Engineer: The binder covers a surface of exposed strand, flanking loops and helices on an RNA 2',3'-cyclic phosphodiesterase from Paenibacillaceae.

Target: MELFVAIDFHARVLNELNQIKNYLTKHDNMGIFEPTENYHLTLLYLNQLDDHQSVIEKLENIKHSRFHLQLNQLGSFENADGNVLWINVKNELEALDELQQKIKQELASLYVPSDHSSFYPHITLSYGHKIGKATEEVFLACKINEVVIRILNFHLYEVLNTGKGKRFKKMATFMLEPNPKGG

Starting minibinder: MPKIKLFGKMEFYAEDLGFRLRRLAREVAPEDRPYVERVLEALARAASRSREAFVREMTAALEREIALSPPGSLAARGLQDLLDSLRRTFGV

Computed backbone of the complex, before any changes:
């Protein structure tokens, strides 16, 4: 099974992401946009694993308070094979980083890392972009509303290859603990 | 390391750069942390400045600490990736 750990989003965040996608598709973009159901922020990619039940059992050990993020800015990973367009996040980034580190440490014995890149939180919008000067002007002009993202849980996902492209199945959900200040 | 480029206002880039620097500081060898931490100190001073001053001051700080870092170290490579990202983002 191809597995990863991620957070997903409630309707207000999905609506904002869709507004950004609609803006970008109207303005001569040259990428393959993710469907709305695929929007996520990856915390850890596990690659191929046969024992998803051990992953679930270890993830249940994680204790972490709820926190908030906000959408920030458009960005890209620049690659020879085509650019990945995404939105990064801001606000309680240290809380996000601590959660990611707990997940990584808890699962360290169960998976083989696919790369050595540092964690960079982002929400992929599209891939296969060829970014030229006119495309950059569209990205710079894109308005991103400051939508609060409440982080209440995280999930284990399986990657499914479908006739419509990749889709993600929630295998399990792990709840974060209420913030003592009413978070 | 992915080649990152941002499209937006300098203040949002500054917050993102701070996160990336703090994470790098945690990953480098303890003896190399001061190189990354001095860039963080420069960021704290530059984040309230004009866009042009921010880019100038952060470029200078990154170049300085890269030059001081042991060649081939994670500190040198990580700071170089950040300098390259800053140059791509601001067109310098």

How do they meet?

Analyst: The binder's first strand pairs with the target's strand around Leu74 and Ser76, while its first helix lies across the target's Leu93, Asp97 and Tyr120. All structures and outcomes here come from computation, not from measurement. Each mutant is built on the incumbent, the best design so far, and compared with it.

Engineer: Take E15L with R23K. Binder Glu15 grazes target Lys90; Arg23 forms a salt bridge with target Asp97, hydrogen-bonds to Gln100 and Ser118, and rests on Phe119.

Analyst: The predicted effect is strongly negative, and no reliable pose emerges. Lysine may not reproduce arginine's hydrogen bonds, though E15L could also be responsible.

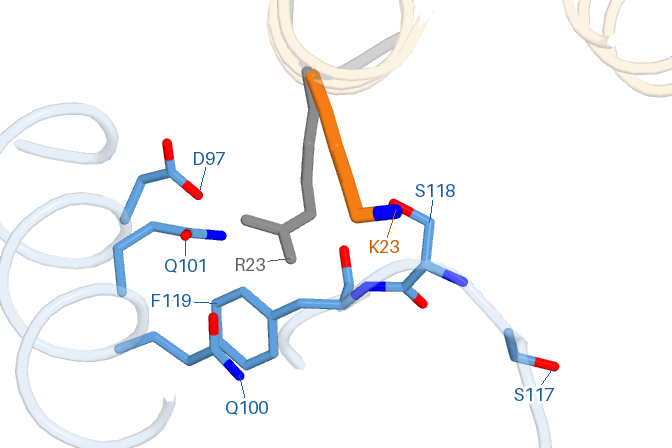
R23K overlaid on the earlier pose near target Asp97, Gln100 and Ser118, with the old side chain gray, the new orange and target residues blue. Each close-up shows one of several predicted models, with close polar atoms joined by dashes; the text follows the consensus of the predictions, so the two can differ.

Engineer: What about L6H, F7L, E15Y and R22N? On the target, Leu6 touches Trp86, Phe7 nestles among Leu74, Phe139 and Leu140, Glu15 grazes Lys90, and Arg22 pairs with Glu94.

Analyst: The calculation heavily disfavors them and cannot place the binder confidently. Lost hydrophobic packing along the strand is one plausible cause.

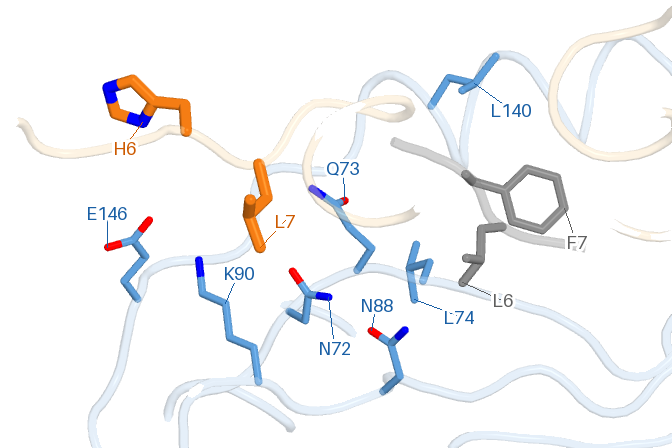
F7L and L6H overlaid on the earlier pose near target Leu74, Asn88 and Leu140.

Engineer: And G8A? Binder Gly8, in a loop, brushes target Gln73 and Leu140.

Analyst: Predicted binding is essentially unchanged, so the incumbent stays. The added methyl meets Gln73, apparently to little benefit.

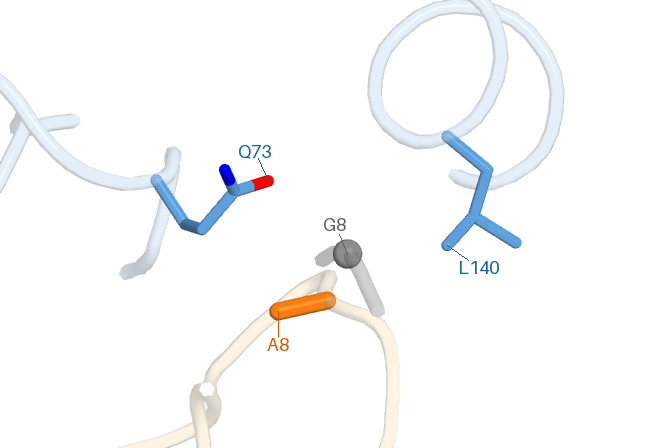
G8A beside target Gln73 and Leu140.

Engineer: Consider K3A with K9P. Binder Lys3 lies against target Glu78, sharing a backbone hydrogen bond; Lys9 skims target Gln73.

Analyst: This mutant is predicted to improve binding and becomes the incumbent. Both new residues make only faint contact, but binder Arg88 gains a salt bridge to target Glu78, and Met1 reaches target Tyr120. Proline may stiffen the loop, though neither edit is isolated.

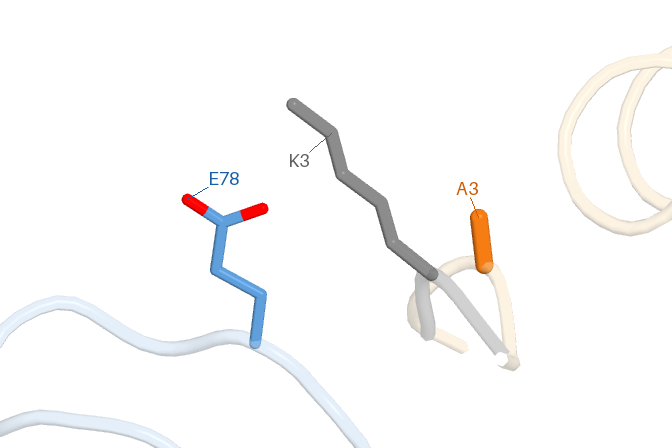
K3A beside target Glu78.

Engineer: How about P2F and K5R? Binder Pro2 rests on target Phe77; Lys5 bonds through its backbone to target Ser76 and forms a salt bridge with Glu136.

Analyst: They are predicted to impair binding severely, leaving no dependable pose. Arginine keeps the charge, so the trouble may be bulk at either position.

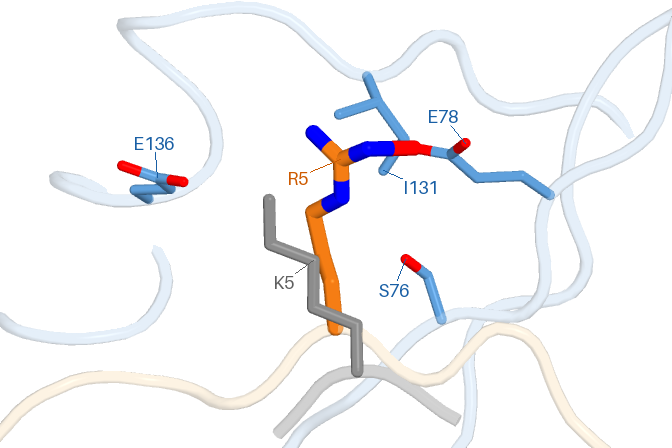
K5R near target Ser76 and Glu136.

Engineer: Then A3E with R26I? Binder Ala3 lightly touches target Ser76 through Glu78, and Arg26 pairs with target Asp97.

Analyst: The predicted effect is sharply negative. The pose changes: Glu3 has no lasting partner, and Ile26 grazes target Thr162, Gly163 and Gly165. Adding an acid and removing a base probably suits this acidic site poorly.

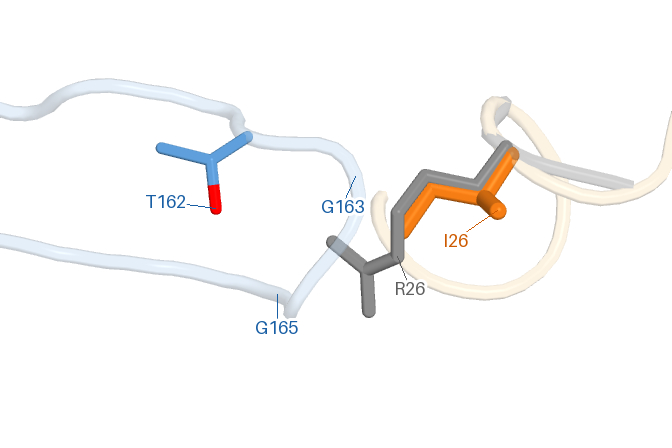
R26I with target Thr162, Gly163 and Gly165.

Engineer: What does F19W do? Binder Phe19, on the first helix, sits against target Leu93, Asp97 and Pro121.

Analyst: It is predicted to strengthen binding, and Trp19 joins the incumbent. The partners stay the same, so the larger ring presumably covers this mostly nonpolar patch more fully.

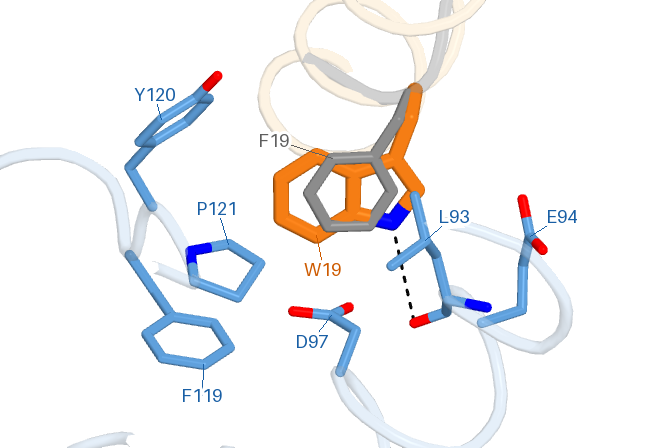
F19W among target Leu93, Asp97 and Pro121.

Engineer: Take M1W, P2L, A3I and R88N. On the target, Met1 touches Tyr120, Pro2 touches Phe77, Ala3 skims Ser76 through Glu78, and Arg88 now hydrogen-bonds to Ser76 and Asn83.

Analyst: The calculation disfavors this set. Trp1 moves to target His116, Leu2 adds Tyr120, Ile3 stays marginal, and Asn88 loses steady contact. The extra packing may not repay the lost hydrogen bonds.

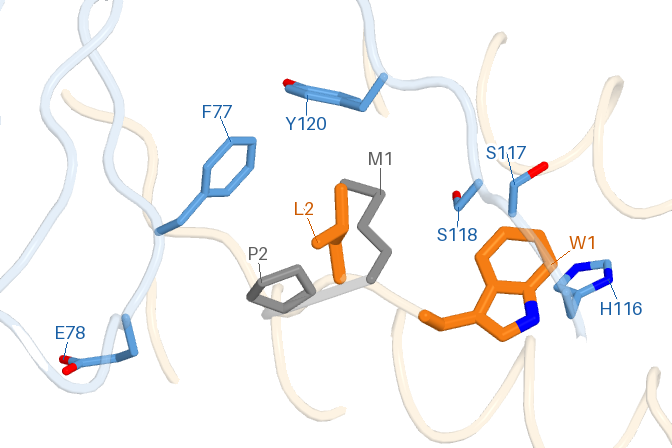
M1W and P2L near target Phe77, His116 and Tyr120.

Engineer: And L6Y with Y13W? Binder Leu6 leans on target Trp86, while Tyr13 has no regular target partner.

Analyst: Predicted binding weakens greatly. Tyr6 still meets Trp86, Trp13 brushes target Gln73, and binder Arg88 loses its bond to target Asn83. These modest shifts hardly explain so large a drop.

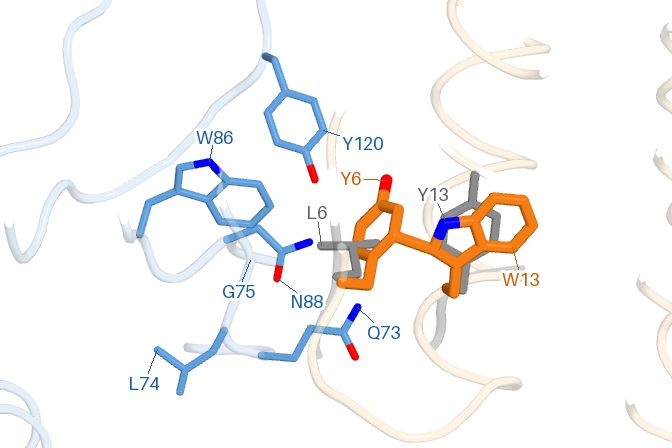
L6Y and Y13W near target Gln73 and Trp86.

Engineer: What of P2E and I4T? Binder Pro2 contacts target Phe77, and Ile4 fits against target Trp86 and Tyr120.

Analyst: The pair is strongly disfavored by the calculation, with no trustworthy pose. Both edits bring polar groups to an aromatic patch, which probably prefers hydrocarbon at position 4.

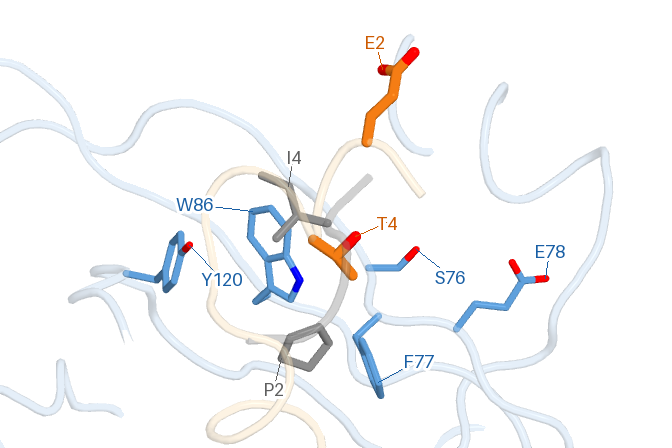
I4T and P2E near target Phe77, Trp86 and Tyr120.

Engineer: Consider P2Q, A3K, F12D and Y13F. On the target, Pro2 touches Phe77, Ala3 skims Ser76 through Glu78, Phe12 rests on Gln73, and Tyr13 contacts nothing consistently.

Analyst: The predicted effect is positive, and all four enter the incumbent. Gln2 keeps Phe77, the restored Lys3 regains its packing and backbone bond with Glu78, and Asp12 and Phe13 barely reach the target. Extended strand pairing may help, but no single edit can claim the gain.

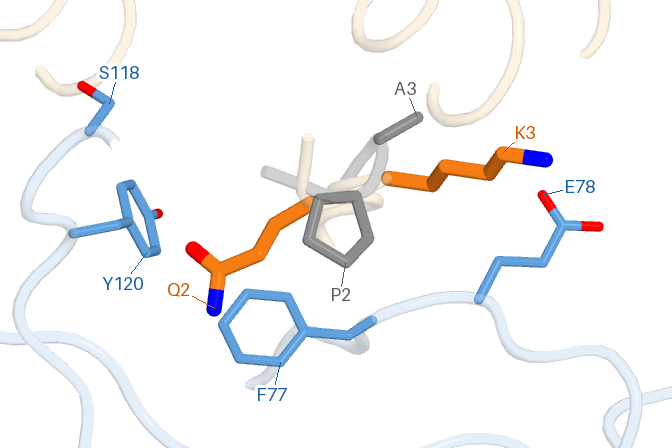
P2Q and A3K beside target Phe77 and Glu78.

Engineer: How about K5R with D16K? Binder Lys5 holds target Ser76 and Glu136; Asp16 hydrogen-bonds to target Asn88 and Tyr120.

Analyst: They are predicted to weaken binding drastically, and the pose becomes uncertain. Lysine cannot accept hydrogen bonds as aspartate does, although K5R may contribute.

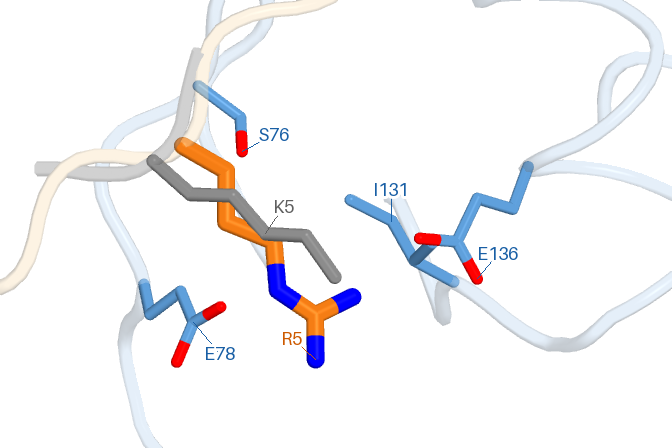
K5R near target Ser76, Ile131 and Glu136.

Engineer: Then Q2P, K5R, L6K and W19R? On the target, Gln2 touches Phe77, Lys5 holds Ser76 and Glu136, Leu6 meets Gln73 and Trp86, and Trp19 covers Leu93 and Pro121.

Analyst: The calculation finds a large negative effect and no convincing pose. Charges replacing hydrophobic contacts are a likely cause. K5R never appears alone, so its share is unclear.

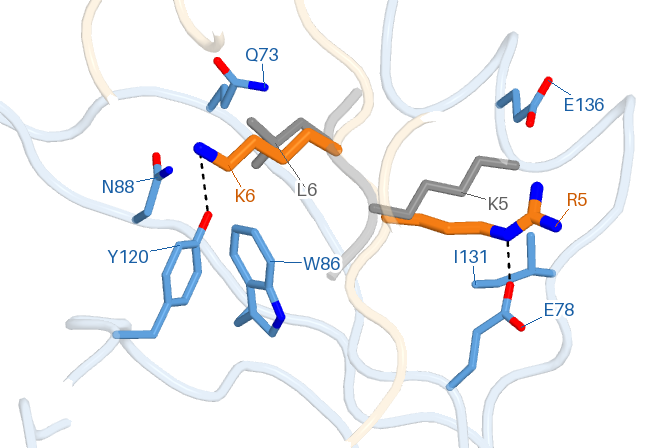
K5R and L6K near target Trp86 and Glu136.

Engineer: Take L6N, D12E, F13L and R88Y. On the target, Leu6 meets Gln73 and Trp86, Asp12 and Phe13 skim Gln73, and Arg88 lies against Glu78.

Analyst: This mutant is predicted to impair binding greatly. Asn6 hydrogen-bonds to target Tyr120, Glu12 pairs with Lys90, and Leu13 and Tyr88 keep their predecessors' partners. The new polar links may not offset lost packing of binder residue 6 on target Trp86 and Phe7 on target Ile131.

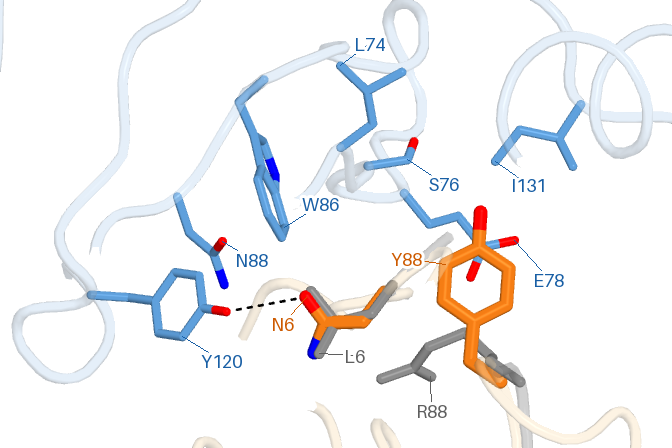
L6N and R88Y near target Glu78, Trp86 and Tyr120.

Engineer: And K3R? Binder Lys3 has its packing and backbone bond with target Glu78.

Analyst: The predicted effect is neutral, so Lys3 stays. Arginine makes the same contacts, suggesting either long basic side chain serves.

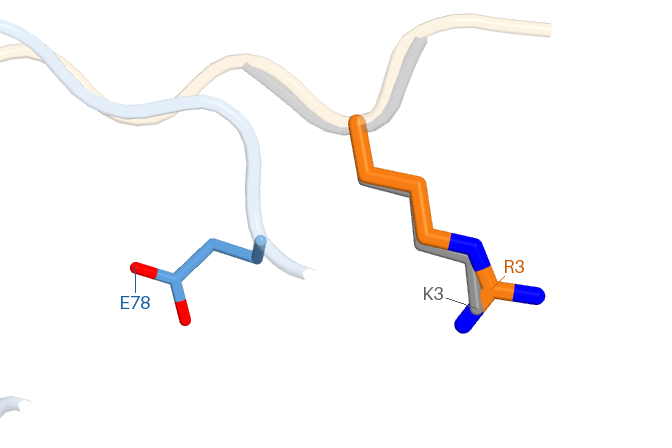
K3R beside target Glu78.

Engineer: What about D16L with R26Y? Binder Asp16 bonds to target Asn88 and Tyr120, and Arg26 pairs with target Asp97.

Analyst: Binding is predicted to weaken steeply, with no credible pose. Leucine cannot make those hydrogen bonds, nor tyrosine that salt bridge; either loss might matter.

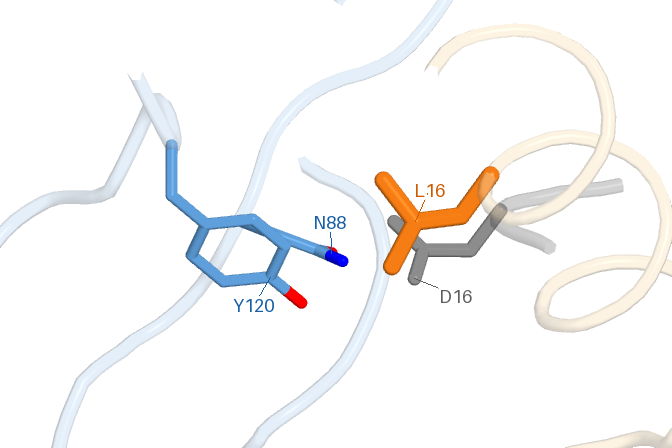
D16L near target Asn88 and Tyr120.

Engineer: Consider Q2V, K5H, P9R and R88N. On the target, Gln2 touches Phe77, Lys5 holds Ser76 and Glu136, Pro9 has no steady partner, and Arg88 meets Glu78.

Analyst: They are disfavored by the calculation. Val2 adds target Tyr120, Arg9 grazes Gln73, and Asn88 hydrogen-bonds to Glu78. However, His5 lacks the Glu136 salt bridge and binder Lys3 loses its backbone bond, which plausibly loosens the strand.

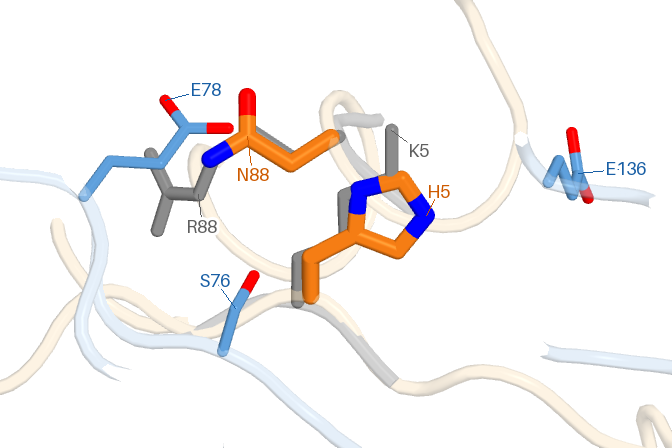
K5H and R88N near target Ser76, Glu78 and Glu136.

Engineer: Which design comes out best?

Analyst: The incumbent carrying P2Q, K9P, F12D, Y13F and F19W, with Lys3 restored. It has a confident modelled interface and is predicted to bind far better than the start.

Final design: MQKIKLFGPMEDFAEDLGWRLRRLAREVAPEDRPYVERVLEALARAASRSREAFVREMTAALEREIALSPPGSLAARGLQDLLDSLRRTFGV

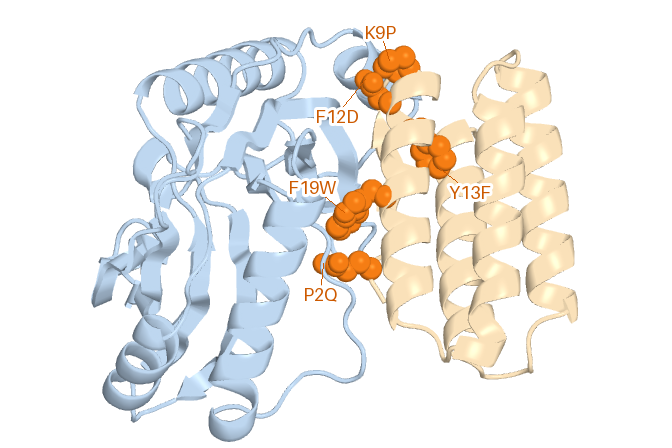
The final complex, with the target pale blue, the binder pale orange and side chains differing from the start as orange spheres.

Engineer: So what does this target want from a binder?

Analyst: The predictions favor a strand whose backbone pairs with target Leu74, Ser76 and Glu78. It carries hydrophobic Ile4 and Leu6 against target Trp86, aromatic Phe7 against target Phe139 and Leu140, and Lys5 toward target Glu136.

On the binder's helix, they favor tryptophan at 19 over target Leu93 and Pro121, a hydrogen-bond acceptor at 16 for target Asn88 and Tyr120, and arginines at 23 and 26 facing target Asp97. Binder positions 3 and 8 tolerate modest changes.

The predictions argue against polar replacements for Ile4 or Leu6, and against giving up Asp16 or the basic residues facing target acids. Those warnings come from combined edits, so they are less certain than the preference for Trp19.